The target is a DUF357 domain-containing protein from Candidatus Aenigmatarchaeota archaeon.

Target sequence: MESELRKETEKWLGKIREEIREIEVLDKERDGMIENIRAYVKDCEYFLKGNDLIRAFESVIWAWSWIEILKELKIIRG

Starting binder sequence: QNPELSFSGPRDAEILKELAELVDDPELVLNVVTSAFDRMFRENEAYLSEVLGSPEEIEKYREAILEEVIEEVKKAKKQ

The two are predicted to dock like this:
């Protein structure tokens, strides 16, 4: 259970890191817009270090939801 | 005891404010944001149930998010 939650969290963290990297390359002018999304990613990393797997998971899926919203609204390409 | 899929806070409000400034269609913003969070809850229900404890609590949390999104969109579009 805990190891599966950690594994799932790390999977999402890897995916969202790739997405943010693409945004930094393709949509540089959106850097200010995604700063709050980066904060959720940093929260995920912080909570993983502290073994707070629930908050880590929450943080990364929240960040992913915002990425999906920005794509749907055509704010970013990625 | 149940923490806290704490969706809200200044971060979400800031993202919504920037979205409302960029998108001239506040109904579209509301629909897309609510759909995305609804999808997130559905796709992660097993893990969220572990955090929140029951489907009923997931639904209440989803409704709180929706209400806050509507409120933030209204604030941001006061032009």
């Amino acid at each position: 259970m805990e190891s599966e939650l950690r594994k799932e969290t790390e999977k999402w963290l890897g995916k969202i890191r790739e997405e943010i990297r693409e945004i930094e390359v393709l949509d540089k002018e959106r850097d200010g817009m995604i700063e709050n999304i980066r904060a959720y990613v940093k929260d995920c990393e912080y909570f993983l270090k502290g073994n707070d797997l629930i908050r880590a998971f929450e943080s990364v899926i929240w960040a992913w939801s915002w990425i999906e919203i920005l794509k749907e609204l055509k704010i970013i390409r990625g | 005891q149940n923490p806290e899929l704490s969706f809200s806070g200044p971060r979400d409000a800031e993202i919504l404010k920037e979205l409302a400034e960029l998108v001239d269609d506040p109904e579209l913003v509301l629909n897309v944001v609510t759909s995305a969070f609804d999808r997130m809850f559905r796709e992660n229900e097993a893990y969220l149930s572990e955090v929140l404890g029951s489907p009923e609590e997931i639904e209440k949390y989803r409704e709180a998010i929706l209400e806050e999104v509507i409120e933030e969109v209204k604030k941001a579009k006061k032009q």

Every structure here is a computer model, and every binding outcome is a prediction drawn from those models, not a measurement.

Is mutating the binder with P3→L and L28→M harmful or helpful? Harmful, the model predicts, so the starting design remains the incumbent, the best so far. Position 3, in the opening loop, has no steady contact either way, and M28 in helix 2 meets target L73 just as leucine does. The cost may lie elsewhere: binder E14 loses its hydrogen bond to target N36, and binder L19 leaves target L70.

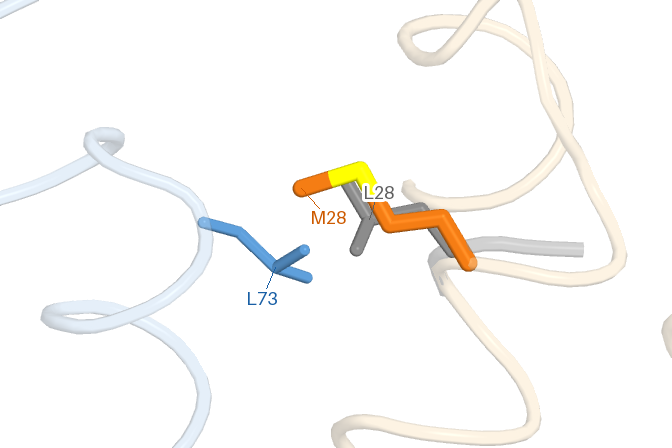
Binder L28→M beside target L73, with the old side chain gray, the new one orange and the target blue. Here and below, any dashes link polar atoms that lie close in one sampled model; some don't hold up in repeat predictions, and the text doesn't count them.

Does the binder with R11→Y and L28→W bind more tightly than the incumbent? No; predicted binding is far weaker, with no reliable placement on the target. In helix 1, R11 forms a salt bridge with target D43, which uncharged tyrosine cannot replace. Tryptophan may also be too bulky beside target L73.

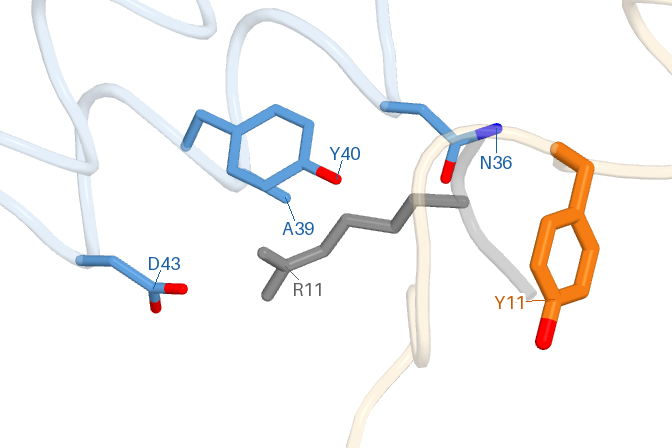
Binder R11→Y overlaid on the earlier pose, with target N36, A39, Y40 and D43.

What is the predicted effect of the binder mutations S6→D and R11→Y? Negative. Loop position 6 makes no steady contact as serine or aspartate. Y11 keeps neither arginine's salt bridge nor its contacts with target N36, A39 and Y40, and binder D12 loses hydrogen bonds to target W62 and W66. Both steps with Y11 fare poorly, suggesting that this spot prefers a positive charge.

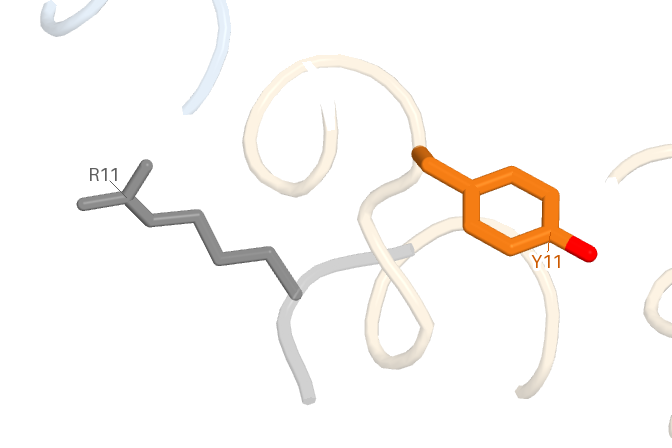
Binder R11→Y, with the old binder overlaid on the new pose and no target residue close enough to draw.

Are S6→G and V33→I in the binder likely to hurt the interaction? No, they are predicted to help, and this variant becomes the incumbent. The binder shifts, and G6 forms a backbone hydrogen bond to target Y40, perhaps because glycine lets the loop bend more freely. In helix 2, the larger I33 keeps target I69 and trades target W66 for W62. Binder P3 also reaches target Y46. Neither mutation can be credited alone.

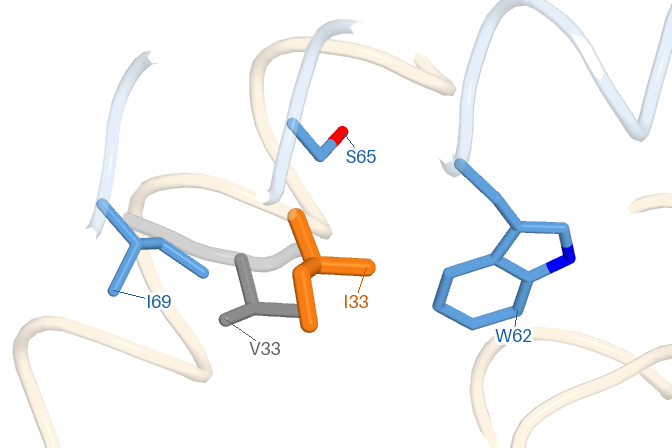
Binder V33→I near target W62, S65 and I69, with the old binder overlaid on the new pose.

Is the pair D12→P and I15→A, in the binder's first helix, harmful or helpful? Neither, apparently: predicted binding is about the same, and the incumbent stays. Proline gives up aspartate's hydrogen bonds to target N36 and Y40 and rests against target W62. Alanine keeps target W66 but lets go of M33 and N36. New hydrophobic contacts, binder L19 with target I69 and binder L22 with target M33, may compensate.

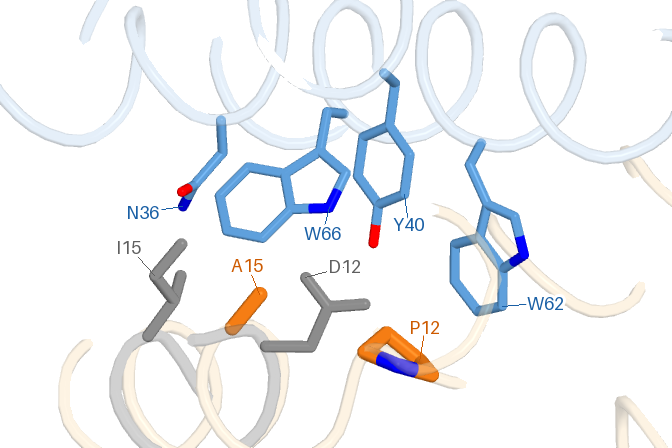
Binder D12→P and I15→A near target N36, Y40, W62 and W66, with the old binder overlaid on the new pose.

Does the binder carrying L22→V and E50→I hold the target more tightly than the incumbent? No; its modelled binding is much weaker. V22 in helix 1 keeps target R30 and adds I75, while I50 in helix 2 finds target M1 where glutamate has no steady partner. These gains do not explain the drop. The pose moves, however, separating binder P3, L28 and V29 from target Y46, E72 and I69, respectively.

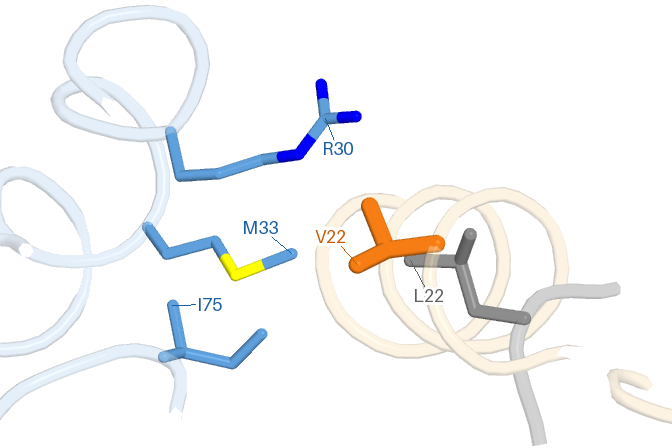
Binder L22→V with target R30, M33 and I75.

What do L5→N and F37→L in the binder do to predicted binding? The effect is strongly negative. The loop's L5 lies against target F47, a contact that polar asparagine loses. In helix 2, the F37 ring spans target E58, I61 and W62, whereas leucine reaches only W62. Both changes thin the nonpolar contact, which plausibly accounts for the shifted pose and the loss.

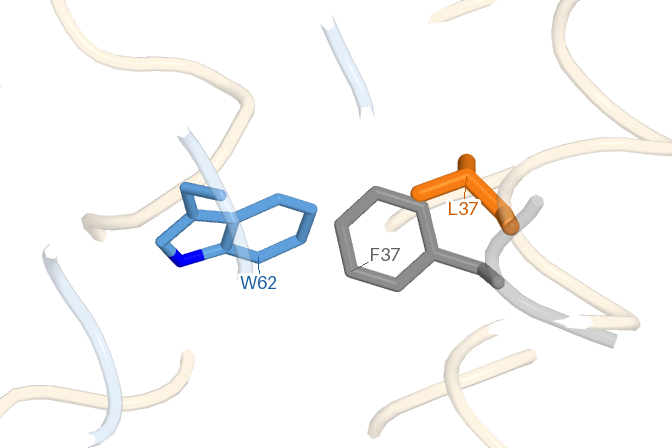
Binder F37→L beside target W62, with the old binder overlaid on the new pose.

Would the binder mutations L19→R and L48→P be expected to hurt the interaction? Yes, severely, and the model finds no convincing arrangement. L19 in helix 1 nestles among target M33, W66 and L73, an oily setting ill suited to a charge. L48 touches target L5 and F57, and proline there could also distort helix 2. Either might be enough.

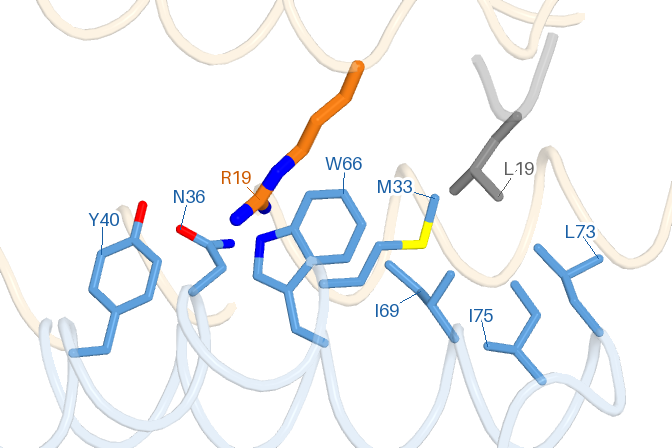
Binder L19→R overlaid on the earlier pose, with target residues including M33, W66, I69 and L73.

Is changing the binder's second helix with F41→K and Y47→F harmful or helpful? Very harmful, by prediction, and the docking becomes uncertain. F41 covers target F57 and I61, so lysine brings charge to a hydrophobic patch. Y47 lies along target E4, L5 and E8, where phenylalanine keeps the ring but lacks a hydroxyl that may suit those acidic neighbors.

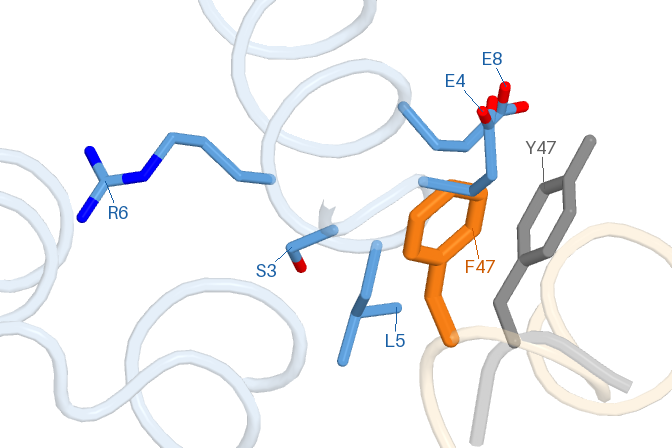
Binder Y47→F overlaid on the earlier pose, with target S3, E4, L5, R6 and E8.

Does the E18→F and L28→V variant of the binder bind more tightly than the incumbent? No; binding is computed to be far weaker, without a trustworthy pose. E18 in helix 1 pairs with the charge of target R30 and touches M33, and phenylalanine cannot form that salt bridge. Valine, shorter than L28, may struggle to reach target E72 and L73.

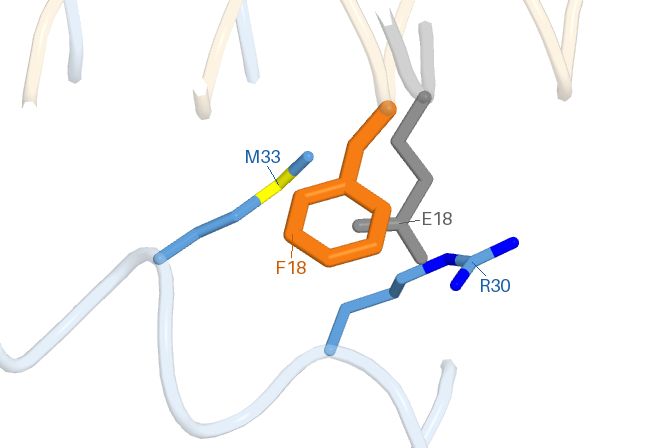
Binder E18→F with target R30 and M33.

How does the binder pair V32→A and F37→Y affect predicted binding? Very negatively, leaving no dependable model of the complex. In helix 2, V32 meets target S65 and I69, and alanine offers them less surface. Tyrosine adds a hydroxyl to a ring already fitted against target E58, I61 and W62. With leucine also faring badly at 37, that site may need phenylalanine's particular shape.

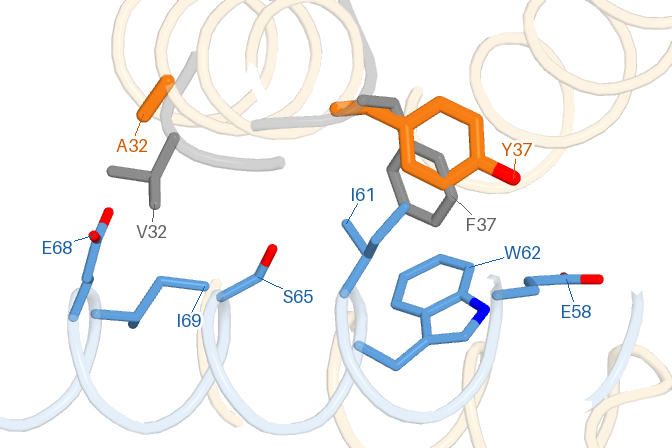
Binder V32→A and F37→Y overlaid on the earlier pose, with target E58, I61, W62, S65, E68 and I69.

Are E18→G and Y61→L in the binder likely to hurt the interaction? Yes, the predicted harm is large. Glycine drops the salt bridge to target R30 and only grazes M33. In helix 3, Y61 lies against target I54, R55 and E58 and hydrogen-bonds to the latter two, while leucine holds none of them. The binder shifts, probably because two polar anchors vanish together.

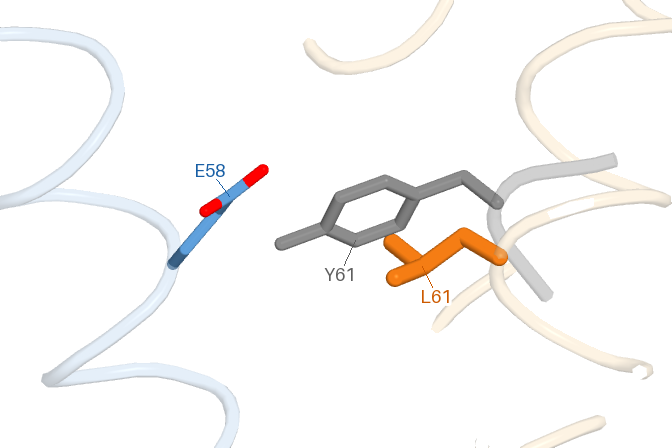
Binder Y61→L near target E58, with the old binder overlaid on the new pose.

Is combining D12→A and M40→V in the binder harmful or helpful? Markedly harmful, in the model. Alanine loses the hydrogen bonds to target N36 and Y40. In helix 2, the long M40 reaches target W12, F57 and I61, but valine keeps only I61, and the pose changes. Since the earlier P12 variant loses the same bonds at no net cost, suspicion leans toward V40, though this step does not isolate it.

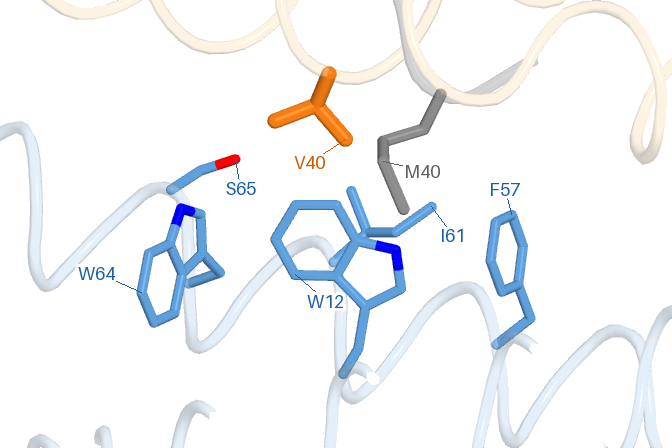
Binder M40→V with target W12, F57, I61, W64 and S65.

With P3→F and L52→Q, does the binder grip more tightly than the incumbent? No; predicted binding is weaker. Proline's contact with target Y46 disappears, and the larger ring finds no replacement. In helix 2, Q52 trades leucine's nonpolar contact with target I54 for a hydrogen bond to target E58. That bond seems not to repay the packing lost as the binder moves.

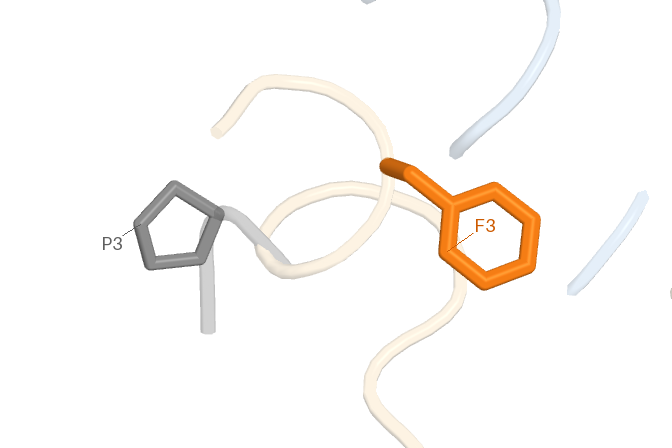
Binder P3→F, with the old binder overlaid on the new pose and no target residue near enough to show.

What effect are the binder mutations Y47→N and Y61→N predicted to have? A heavily negative one, with no credible binding position. Asparagine is polar but much smaller than tyrosine. It probably cannot cover target E4, L5 and E8 from position 47, or span target I54, R55 and E58 from position 61. Polarity alone appears insufficient.

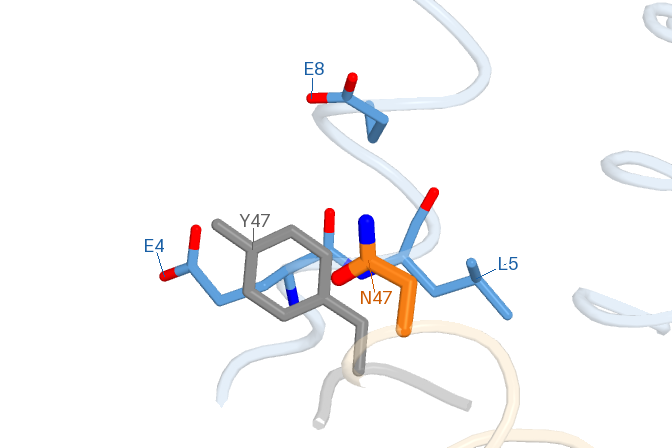
Binder Y47→N overlaid on the earlier pose, with target E4, L5 and E8.

Should E18→Q and F41→M in the binder be expected to hurt the interaction? Yes, a great deal, according to the model. Glutamine still touches target M33 but, being neutral, loses the salt bridge to R30. Methionine fails to keep phenylalanine's hold on target F57 and I61. Both swaps look conservative, which suggests that the charge, the ring or both matter.

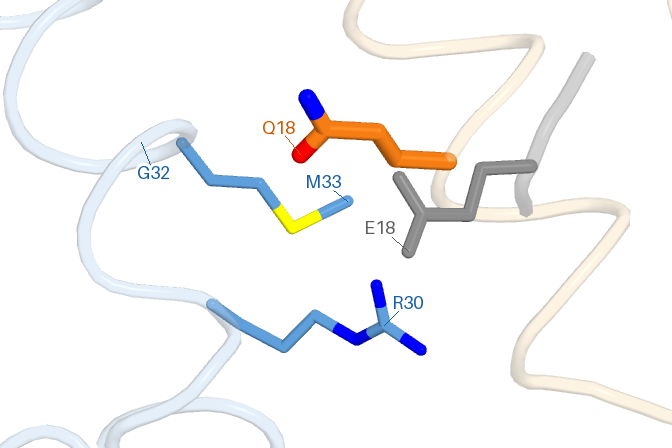
Binder E18→Q with target R30, G32 and M33.

Is the binder pair I15→L and A36→N harmful or helpful? Very helpful, the model predicts, and this variant becomes the incumbent. L15 retains isoleucine's contacts with target M33, N36 and W66. In helix 2, A36 only brushes target I61 and S65, whereas asparagine's amide hydrogen-bonds to target S65 and E68. Binder V29 also gains target W66, and binder V51 gains target L53. The new bonds are an appealing explanation, but leucine's fit may contribute too.

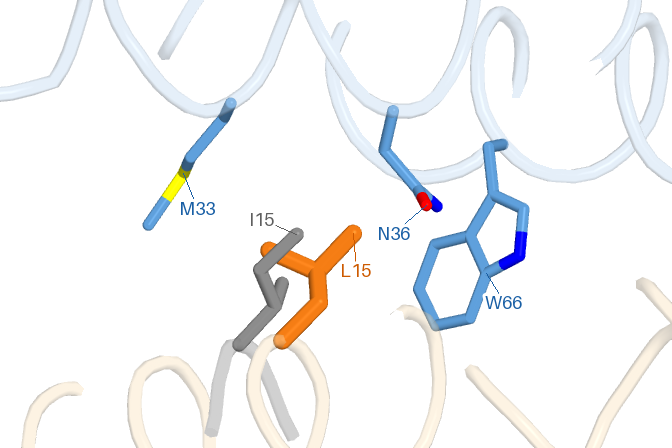
Binder I15→L with target M33, N36 and W66.

Does adding V23→I and I65→M make the binder bind more tightly than the new incumbent? No; predicted binding is much weaker. In the loop after helix 1, I23 makes fuller contact with target L73 than valine does. In helix 3, M65 keeps target W62 but loses isoleucine's contact with E58. Binder V29 also leaves target W66. These modest changes do not readily explain so large a drop.

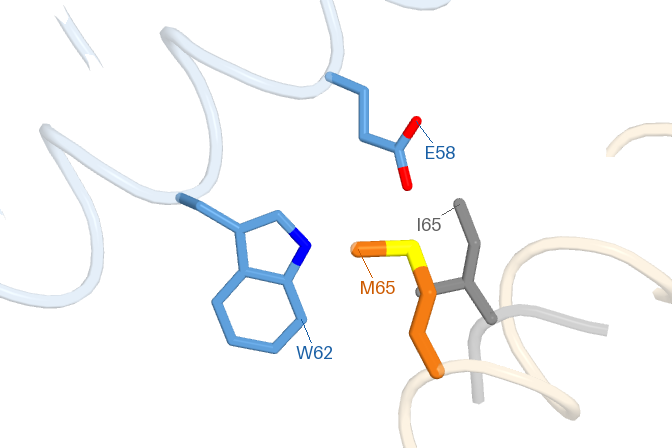
Binder I65→M with target E58 and W62.

What is the predicted effect of E18→N and V32→L in the binder? Sharply negative. Asparagine loses the salt bridge to target R30 and scarcely reaches M33. L32 keeps target I69 but exchanges S65 and E68 for E72, which binder L28 no longer touches. Every replacement of E18 accompanies a large loss, pointing to its charge, although each comes with a second mutation.

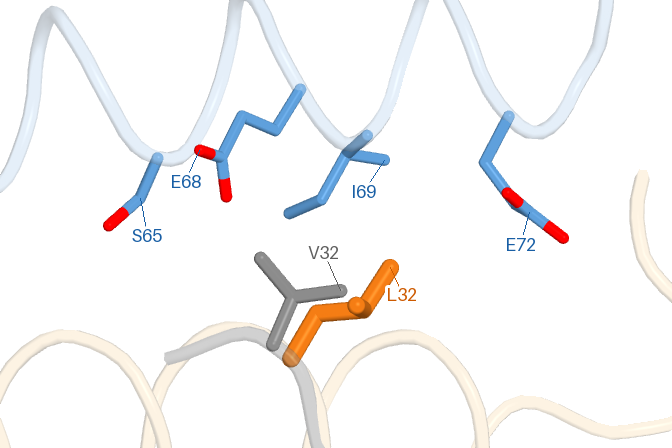
Binder V32→L with target S65, E68, I69 and E72.

The best design overall carries S6→G, V33→I, I15→L and A36→N. It is predicted to bind far better than the start, with a confidently modelled interface.

Final binder sequence: QNPELGFSGPRDAELLKELAELVDDPELVLNVITSNFDRMFRENEAYLSEVLGSPEEIEKYREAILEEVIEEVKKAKKQ

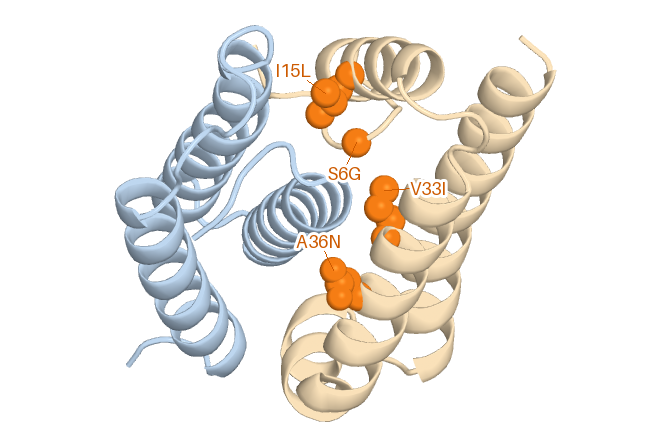
The final complex, with the target pale blue, the binder pale orange and side chains that differ from the start as orange spheres.

The predictions favor a binder that covers this target's hydrophobic surface with closely fitted side chains. Binder L15 and L19 meet target M33 and W66, while binder L28, V29, V32 and I33 line the stretch from target W62 to L73. Phenylalanines at binder 37 and 41 and a long methionine at 40 together cover target F57 and I61, and binder L48 meets target L5 and F57.

Around that core, the models favor matched polar groups: binder R11 opposite target D43, binder E18 opposite target R30, and binder N36 bonding to target S65 and E68. Tyrosine suits binder 47 and 61, where nonpolar and charged target residues mingle. In the binder's opening loop, P3 and L5 lie against target F47, and G6 bonds through its backbone to target Y40.

The changes to avoid, as far as paired mutations can show, are neutralizing those salt bridges, putting charge on hydrophobic patches, placing proline within helix 2, and shrinking or altering the aromatic anchors, even conservatively.